# Editing an antibody against a HEPN domain protein

Target sequence: MGRPELVPHLERIDILSQEMQKHIPISLKGVSDFRADLAGLLVVTIVASYESCVKETLISYSFKQSSKFSEYVGRRYDKLNSKIAVNDLCRYCNDFEPSARTKFNNNRKKRKDRINNSLGQDIEKKYQQILDWRHDFAHKALRNTTIEEAIEFHRYAKHVLFAFYDSFNSP

Starting antibody Fv: VH: EVQLQQSGAELVRAGSSVKMSCKASGYTFIVFDMNWVKQRPGQGLEWIGYINPDSGDTKYNEKFKGKTTLTVDKSSSTAYMQLRSLTSEDSAVYFCARDLITVSSYALGYWGQGTTLTVSS VL: DISMTQGTSSLSARLGDRVTISCRASQDVLDEFNWYQQKPDGTVSLLIYYADVLQSGVPSRFSGSGSGTDYSLTISTLEQEDIATYFCQQTLVFPFTFGGGTKLEIK

Structure prediction before any mutation:
């Protein structure tokens, strides 16, 4: 069973990055400042999509319990205000189900170890770095990444969201 | 409609080189990586590598480094694969295949019809 | 390299049967796992990516399942056009690798 509630939000990232590559490709000269601004906007979109993934995970879990519970969860978690760091996700696990926290720790470790051993990439560092880039761009106007780097980090960071989803919606 | 039209069958002598083509239409060529896959008769599939048509950057299966060169011509929306120092082990059907989604998946969403290469001794 | 093992190289079934094709990865592939169909004329198409997401245009009788190292493709009601060879693939680790294929035939 996949994660169908997450697909539209992750596809949004793909669509935006494809449009950026189509109109302002890496080979185009004289547009480096514009590409840096686009990278910042891409990171804002990535984090917004991640926030939606977190909400969908909690709503999906609560709906399996009852539709009334999912309506409450939808209202309660309507605005996360980018509070989706790993520690925030741990707190949400505890709020819903203590066993979800243990599952999340195990699922994160499994994915982190597998990807680090095979590819030398730390999914949690990539995840936090995306959040930091969004914060720096949105609040400090800092342009600390590229379109290509943001896409690459997203490739690994999404596994944190998968670990979180699976903590509620899988054995 | 995404289409990948591959060049015709090739019959070549051992020791020579061959260059086959894959012409893309129905999408923006530079946005998606172009992959190449080998299938020997009655056998499974082997991933050869991909090329980013925008930058020209390549990723190869180590087994095929030195054997293959992937290139593109952006103006004609055409990808090319060159195989060198051909042996009977290179006799196969070769597919080009486009990525389904550049960021979220390396799945091969769209495939060409294949080019049959026969290497004679 | 991650090896992909399809335990059955050939499978016979009758029209209307429920058919399941299995694939095992040598290591956990974290659902970065795809299914392809190769028709008798040699045409290859993507059926399923991310273990269980149907590609656009694929009939709903196809489904994917599994996690970790063990994955399955199911055809709920076999139709004549489903006669093909089915390949699994992992895309977590370079080089990407395919299973050996399962040829599906009519009994």
């Amino acid at each position: 069973m996949g994660r169908p509630e997450l697909v539209p939000h992750l596809e949004r990232i793909d669509i935006l990055s494809q449009e950026m590559q189509k109109h302002i490709p890496i080979s185009l000269k004289g547009v480096s400042d514009f590409r840096a601004d686009l990278a910042g906007l891409l990171v804002v979109t990535i984090v917004a999509s991640y926030e939606s993934c977190v909400k969908e995970t909690l709503i999906s879990y609560s709906f399996k319990q009852s539709s009334k519970f999912s309506e409450y969860v939808g209202r309660r978690y309507d605005k996360l205000n980018s509070k989706i760091a790993v520690n925030d996700l741990c707190r949400y696990c505890n709020d819903f189900e203590p066993s979800a926290r243990t599952k999340f720790n195990n699922n994160r470790k499994k994915r982190k170890d597998r990807i680090n051993n095979s590819l030398g990439q730390d999914i949690e560092k990539k995840y936090q770095q995306i959040l930091d880039w969004r914060h720096d761009f949105a609040h400090k106007a800092l342009r600390n990444t590229t379109i290509e780097e943001a896409i690459e980090f997203h490739r690994y960071a999404k596994h944190v969201l998968f670990a979180f989803y699976d903590s509620f919606n899988s054995p | 409609e995404v289409q990948l039209q591959q060049s015709g069958a090739e019959l070549v002598r051992a020791g020579s080189s061959v260059k086959m083509s894959c012409k893309a239409s129905g999408y923006t060529f530079i946005v998606f990586d172009m992959n190449w896959v080998k299938q020997r008769p009655g056998q499974g599939l082997e991933w050869i590598g991909y090329i980013n048509p925008d930058s020209g950057d390549t990723k190869y299966n180590e087994k095929f480094k030195g054997k293959t060169t992937l290139t593109v011509d952006k103006s004609s929306s055409t990808a090319y694969m060159q195989l060198r120092s051909l042996t009977s082990e290179d006799s196969a059907v070769y597919f080009c295949a486009r990525d389904l989604i550049t960021v979220s998946s390396y799945a091969l969403g769209y495939w060409g019809q294949g080019t049959t290469l026969t290497v004679s001794s | 390299d991650i090896s992909m093992t399809q335990g059955t190289s050939s499978l016979s079934a009758r029209l209307g049967d429920r058919v399941t094709i299995s694939c095992r990865a040598s290591q956990d592939v974290l659902d970065e796992f795809n299914w392809y169909q190769q028709k008798p004329d040699g045409t290859v198409s993507l059926l399923i990516y991310y273990a269980d997401v149907l590609q656009s245009g694929v009939p709903s009788r196809f489904s994917g399942s599994g996690s970790g190292t063990d994955y399955s493709l199911t055809i709920s009601t076999l139709e004549q056009e489903d006669i093909a060879t089915y390949f699994c693939q992992q895309t977590l680790v370079f080089p990407f690798t395919f299973g050996g294929g399962t040829k599906l035939e009519i009994k």

The target is a RiboL-PSP-HEPN domain-containing protein from Alphaproteobacteria. The heavy chain meets its helical residues D14, Q18 and K22 and the P25–S27 loop. The light chain covers the target's N-terminus and a basic patch around R114, and both chains approach the helix carrying R155 and K158. Numbering is sequential along each chain.

Nothing here is measured in a lab: all structures and outcomes are computed predictions.

## Round 1: heavy-chain D54M, light-chain L92P

Heavy-chain D54, in CDR-H2, hydrogen-bonds to the target's I26–S27 backbone and S27 side chain. Light-chain L92, in CDR-L3, rests against target R114.

Bearing these substitutions, the binder is predicted to bind far less strongly, and its position becomes uncertain. Methionine cannot replace aspartate's hydrogen bonds and proline constrains the backbone, so either could be responsible.

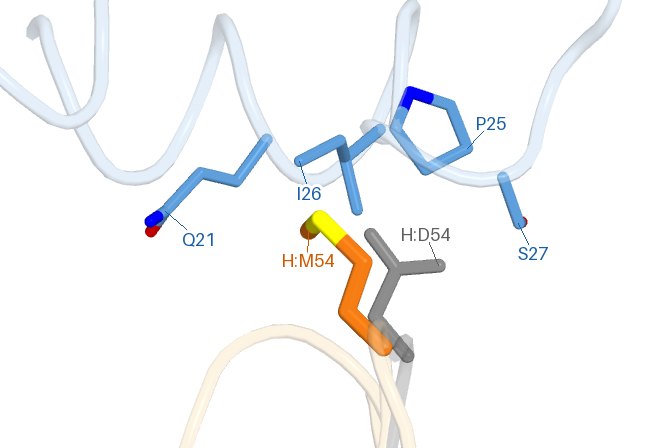
Heavy-chain D54M, overlaid on the earlier pose near target P25, I26 and S27, with the old side chain gray, the new orange and the target blue. Dashes in these pictures mark polar contacts in a single prediction; the text follows the consensus of the predictions, so the two can differ.

## Round 2: heavy-chain I30M and F32L

In CDR-H1, I30 touches target P25 and F32 lies against target Q18.

Predicted binding is worse than that of the working design. No reliable pose emerges, so contacts cannot explain the loss.

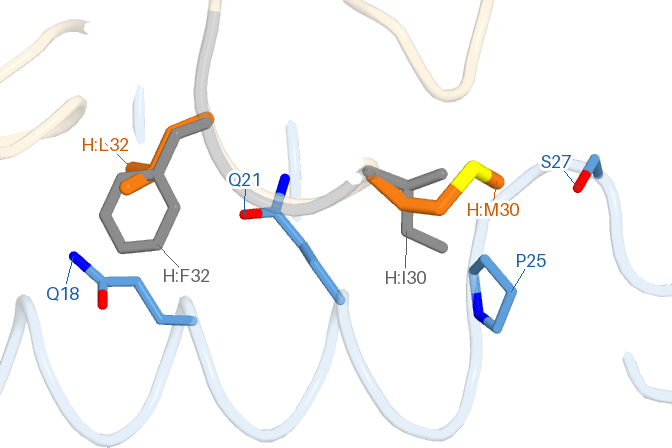
Heavy-chain I30M and F32L near target Q18 and P25.

## Round 3: heavy-chain I30V

This edit trims one carbon from the side chain touching target P25.

With valine, predicted binding gets worse. V30 makes no consistent contact, suggesting that isoleucine's reach matters here.

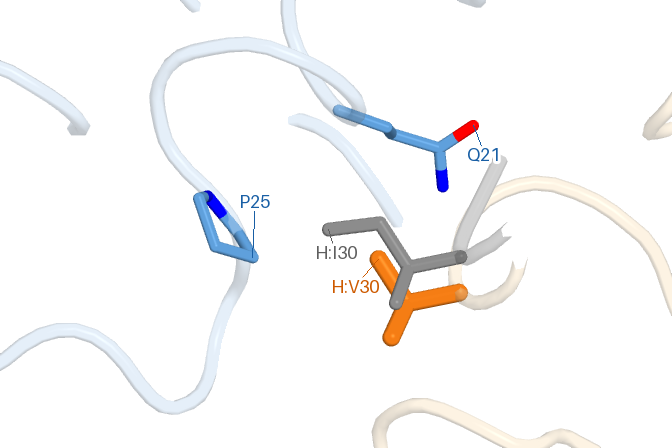
Heavy-chain I30V beside target Q21 and P25.

## Round 4: heavy-chain I101G

I101, in CDR-H3, presses against target D14.

Bearing glycine, the binder is predicted to bind more strongly, and this becomes the working design. G101 only grazes target Q18, and heavy-chain S104 loses its backbone hydrogen bond to target K158. Contacts don't explain the gain; removing a greasy group from beside a carboxylate, or freeing the loop, may help.

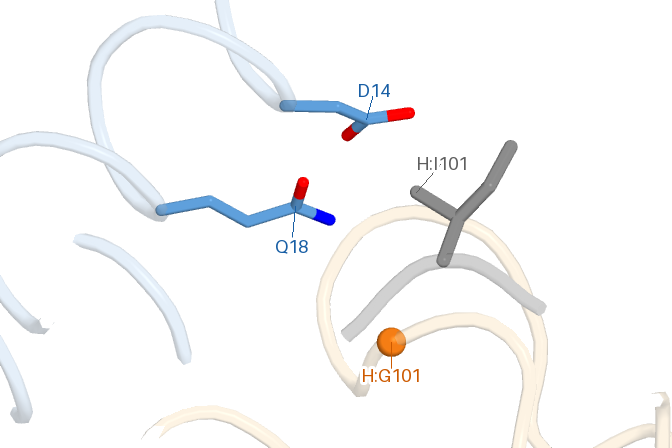
Heavy-chain I101G near target D14 and Q18.

## Round 5: light-chain Y50W

Y50, in CDR-L2, now only brushes target K158.

Predicted binding is better than the working design's, so the edit stays. W50 packs against target M1, and its larger ring plausibly buries more nonpolar surface. Light-chain L30 gains target H159 and light-chain D28 recovers a salt bridge to target K110, though heavy-chain V103 leaves target I151.

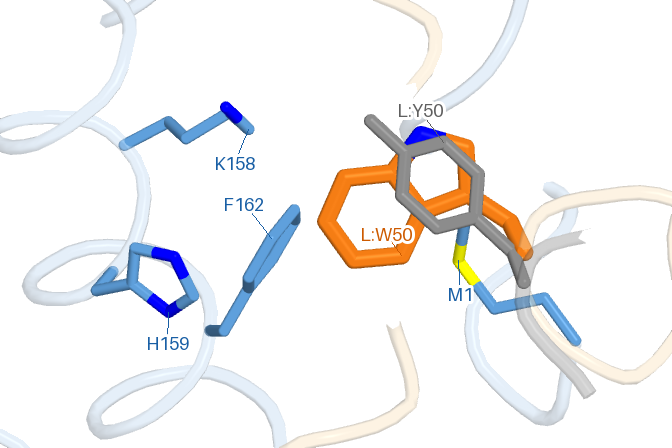
Light-chain Y50W with target M1, K158, H159 and F162.

## Round 6: heavy-chain Y106I, light-chain L30Y

Heavy-chain Y106, in CDR-H3, lies against target R155. Light-chain L30, in CDR-L1, nestles among target R111, R114, I115 and H159.

For this pair, predicted binding gets much worse. I106 hardly reaches R155. Y30 hydrogen-bonds to the target's K110 backbone but gives up I115 and H159, while light-chain D28 and L92 lose their hold on R114. Tyrosine may fit this niche poorly, though either edit could contribute.

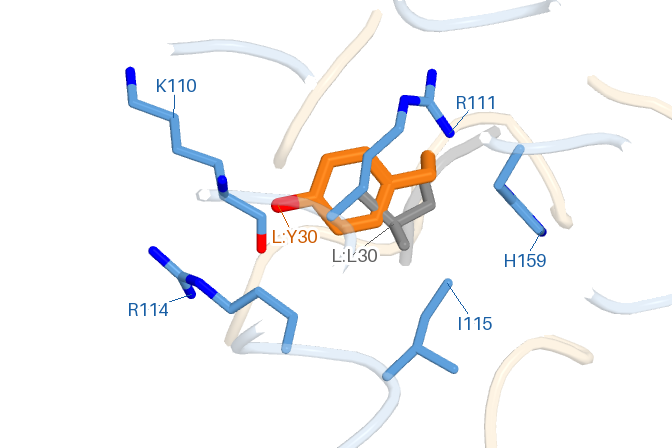
Light-chain L30Y among target K110, R111, R114, I115 and H159.

## Round 7: heavy-chain Y106R, light-chain F96L

Heavy-chain Y106 again starts against target R155. Light-chain F96, in CDR-L3, has no persistent target contact.

Bearing both substitutions, the binder is predicted to bind more strongly, and both carry forward. R106 packs against R155 despite their like charges, as arginines can, while L96 stays off the target. The heavy-chain G101 and V103 backbones gain hydrogen bonds to target Q18 and R155, respectively. A better-seated CDR-H3 may outweigh the renewed loss of the K110 salt bridge, but neither edit can be credited alone.

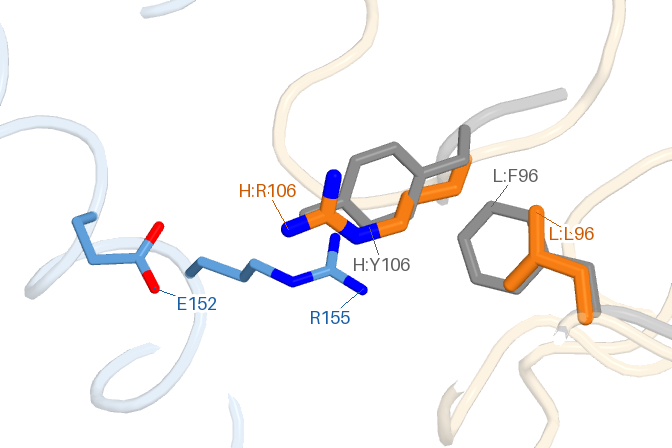
Heavy-chain Y106R and light-chain F96L, with target E152 and R155.

## Round 8: heavy-chain S105Y and R106T

In CDR-H3, S105 makes no lasting target contact, while R106 leans on target R155.

Predicted binding falls below that of the working design. Neither new residue engages the target, and heavy-chain V103 loses its hydrogen bond to R155. Threonine, like isoleucine earlier, may be too short, although S105Y clouds the comparison.

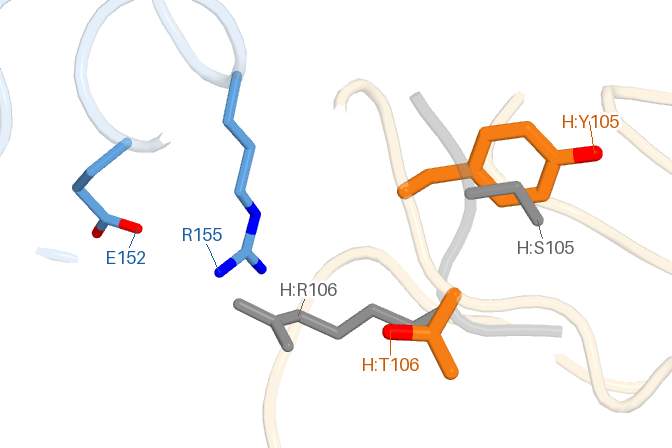
Heavy-chain S105Y and R106T near target E152 and R155.

## Round 9: heavy-chain S104T, light-chain D52Y

Heavy-chain S104, in CDR-H3, touches target K158. Light-chain D52, in CDR-L2, contacts target M1 and hydrogen-bonds to the G2 backbone.

Here predicted binding gets better, and both edits join the working design. T104 keeps the K158 contact, while Y52 trades the hydrogen bond for packing over M1 and G2. Added nonpolar surface from either could explain the gain.

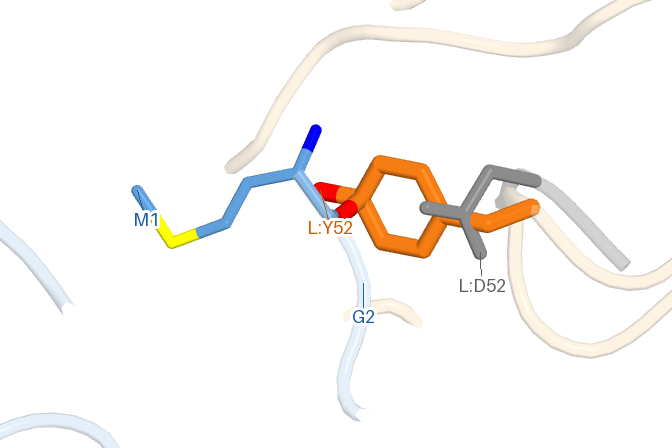
Light-chain D52Y beside target M1 and G2.

## Round 10: heavy-chain V31H, light-chain L30Y

Heavy-chain V31, in CDR-H1, sits against target Q18 and K22. Light-chain L30 occupies its niche by target I115.

Bearing these rings, the binder is predicted to bind far less strongly, with no dependable pose. Crowding is plausible at either site. L30Y has now featured in two large losses, though never alone.

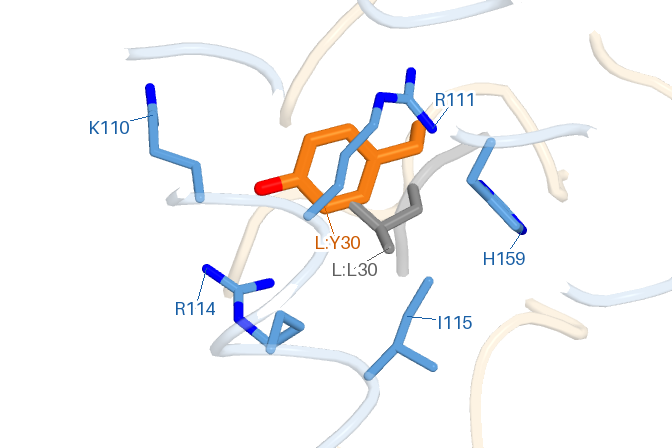
Light-chain L30Y with target R111, R114, I115 and H159.

## Round 11: heavy-chain F32Y, light-chain D31Y

Heavy-chain F32 touches target Q18, and light-chain D31, in CDR-L1, forms a salt bridge with target R3.

Predicted binding is far worse than the working design's. Each tyrosine still touches the same partner, but the charge pairing is gone. That is the likeliest cause, although the added heavy-chain hydroxyl cannot be ruled out.

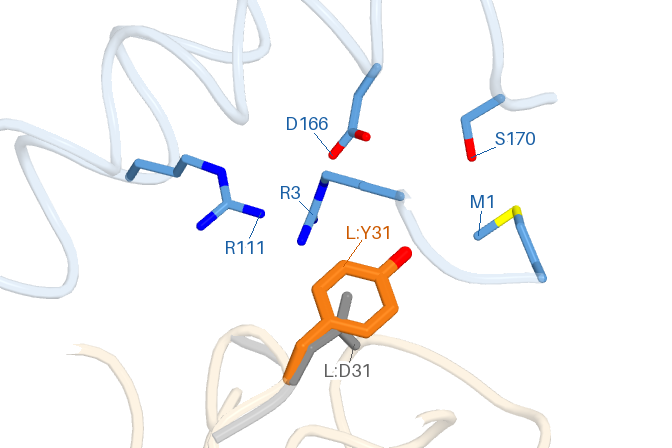
Light-chain D31Y near target M1, R3 and R111.

## Round 12: heavy-chain T102I and T104Y

In CDR-H3, T102 contacts target D14 and T104 contacts target K158.

With these edits, predicted binding stays about where it was, and neither is kept. I102 reaches target I151, and Y104 packs against target E11 and D14, its backbone hydrogen-bonding to D14. Light-chain E32 loses its salt bridge to K158, so gains and losses may cancel.

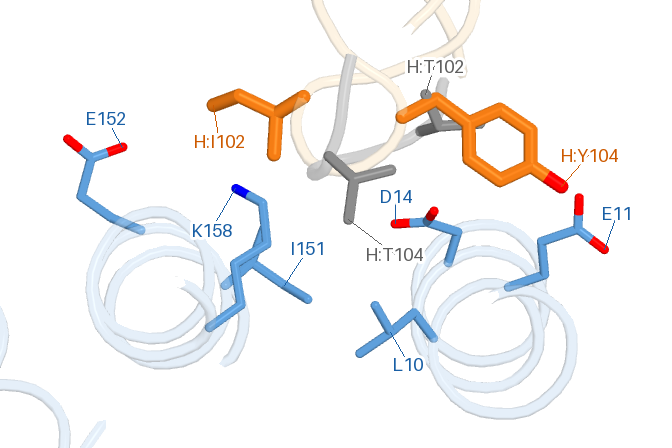
Heavy-chain T102I and T104Y with target E11, D14, I151 and K158.

## Round 13: heavy-chain T28L and V31Y

Both CDR-H1 residues touch target K22, and V31 also meets target Q18.

Bearing the larger side chains, the binder is predicted to bind much less strongly and cannot be placed with confidence. Together with V31H, this hints at little room for a ring at position 31, though neither change is isolated.

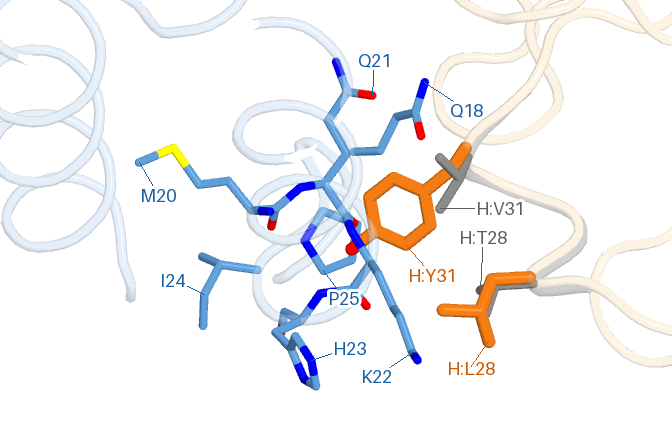
Heavy-chain T28L and V31Y, overlaid on the earlier pose near target Q18 and K22.

## Round 14: light-chain L92K

L92 supplies nonpolar packing against target R114.

Predicted binding is far below that of the working design. The antibody shifts: K92 meets target L119 and hydrogen-bonds to R155 through its backbone, while heavy-chain T28, I30 and V31 lose contacts. A positive charge is probably unwelcome beside this basic patch, and leucine's packing is lost too.

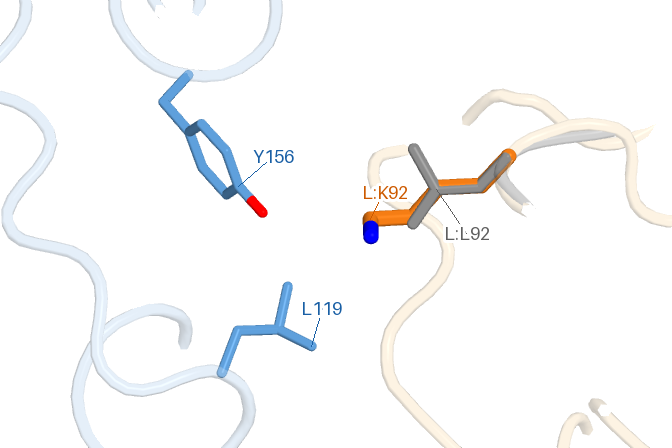
Light-chain L92K near target L119 and Y156, with the earlier binder overlaid on the variant's pose.

## Round 15: heavy-chain V103K

V103, in CDR-H3, packs among target D14, I151, H154 and R155, and its backbone hydrogen-bonds to D14 and R155.

For lysine, predicted binding stays roughly level, and valine remains. K103 retains only the D14 backbone bond and I151 packing. The contacts don't explain why so little changes.

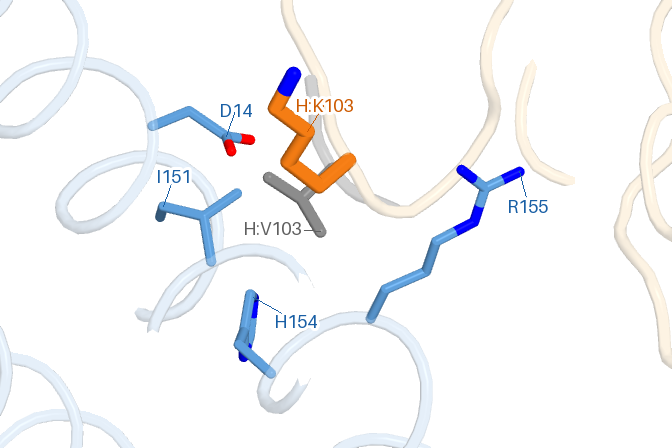
Heavy-chain V103K among target D14, I151, H154 and R155.

## Round 16: light-chain E32Y and L92T

E32, in CDR-L1, forms a salt bridge with target K158, and L92 rests on target R114.

Bearing this pair, the binder is predicted to bind far less strongly. Y32 hydrogen-bonds to K158, and both new residues bond to target R155. However, light-chain Q27 and the D28 backbone release R114, even as D28 gains a salt bridge there. The new bonds apparently cannot replace E32's charge pairing, leucine's packing, or both.

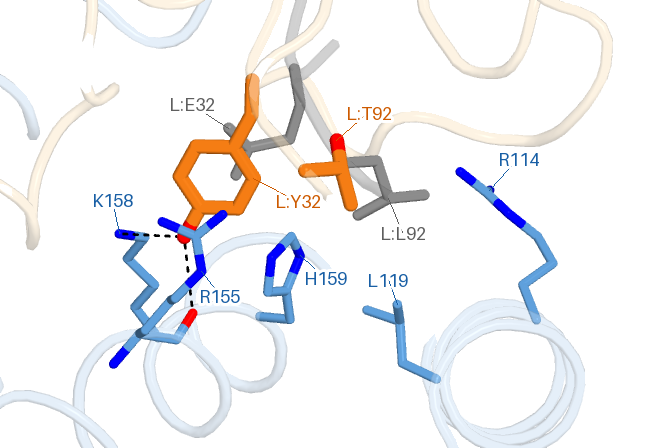
Light-chain E32Y and L92T with target R114, L119, R155 and K158.

## What this target wants

The best design comes from round 9 and carries heavy-chain I101G, S104T and Y106R with light-chain Y50W, D52Y and F96L. It is predicted to bind far better than the starting antibody, with a confidently modelled interface.

Final sequence: VH: EVQLQQSGAELVRAGSSVKMSCKASGYTFIVFDMNWVKQRPGQGLEWIGYINPDSGDTKYNEKFKGKTTLTVDKSSSTAYMQLRSLTSEDSAVYFCARDLGTVTSRALGYWGQGTTLTVSS VL: DISMTQGTSSLSARLGDRVTISCRASQDVLDEFNWYQQKPDGTVSLLIYWAYVLQSGVPSRFSGSGSGTDYSLTISTLEQEDIATYFCQQTLVFPLTFGGGTKLEIK

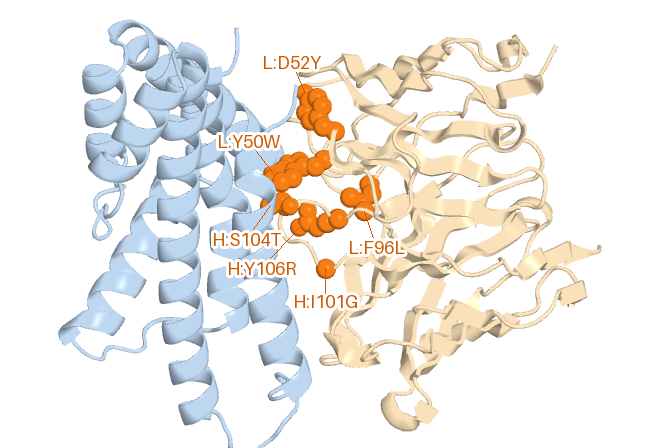
The final complex, with the target pale blue, the binder pale orange and the changed side chains as orange spheres.

On the heavy chain, the predictions favor isoleucine at 30 against target P25 and glycine at 101 near target Q18. With less certainty, they favor compact V31, the hydrogen-bonding D54 and a long side chain at 106 against target R155. Positions 102–104 look more tolerant.

On the light chain, they favor tryptophan at 50, which ends up against the target's hydrophobic V7, L10 and F162, and leucine at 92 against target R114. Paired edits also support L30 beside target I115, Y52 over the target's N-terminus, and acidic D31 and E32 facing target R3 and K158.

The predictions argue against shortening heavy-chain I30 or putting lysine at light-chain 92. More tentatively, they discourage rings at heavy-chain 31 or light-chain 30, and trading the light chain's salt bridges for tyrosine packing.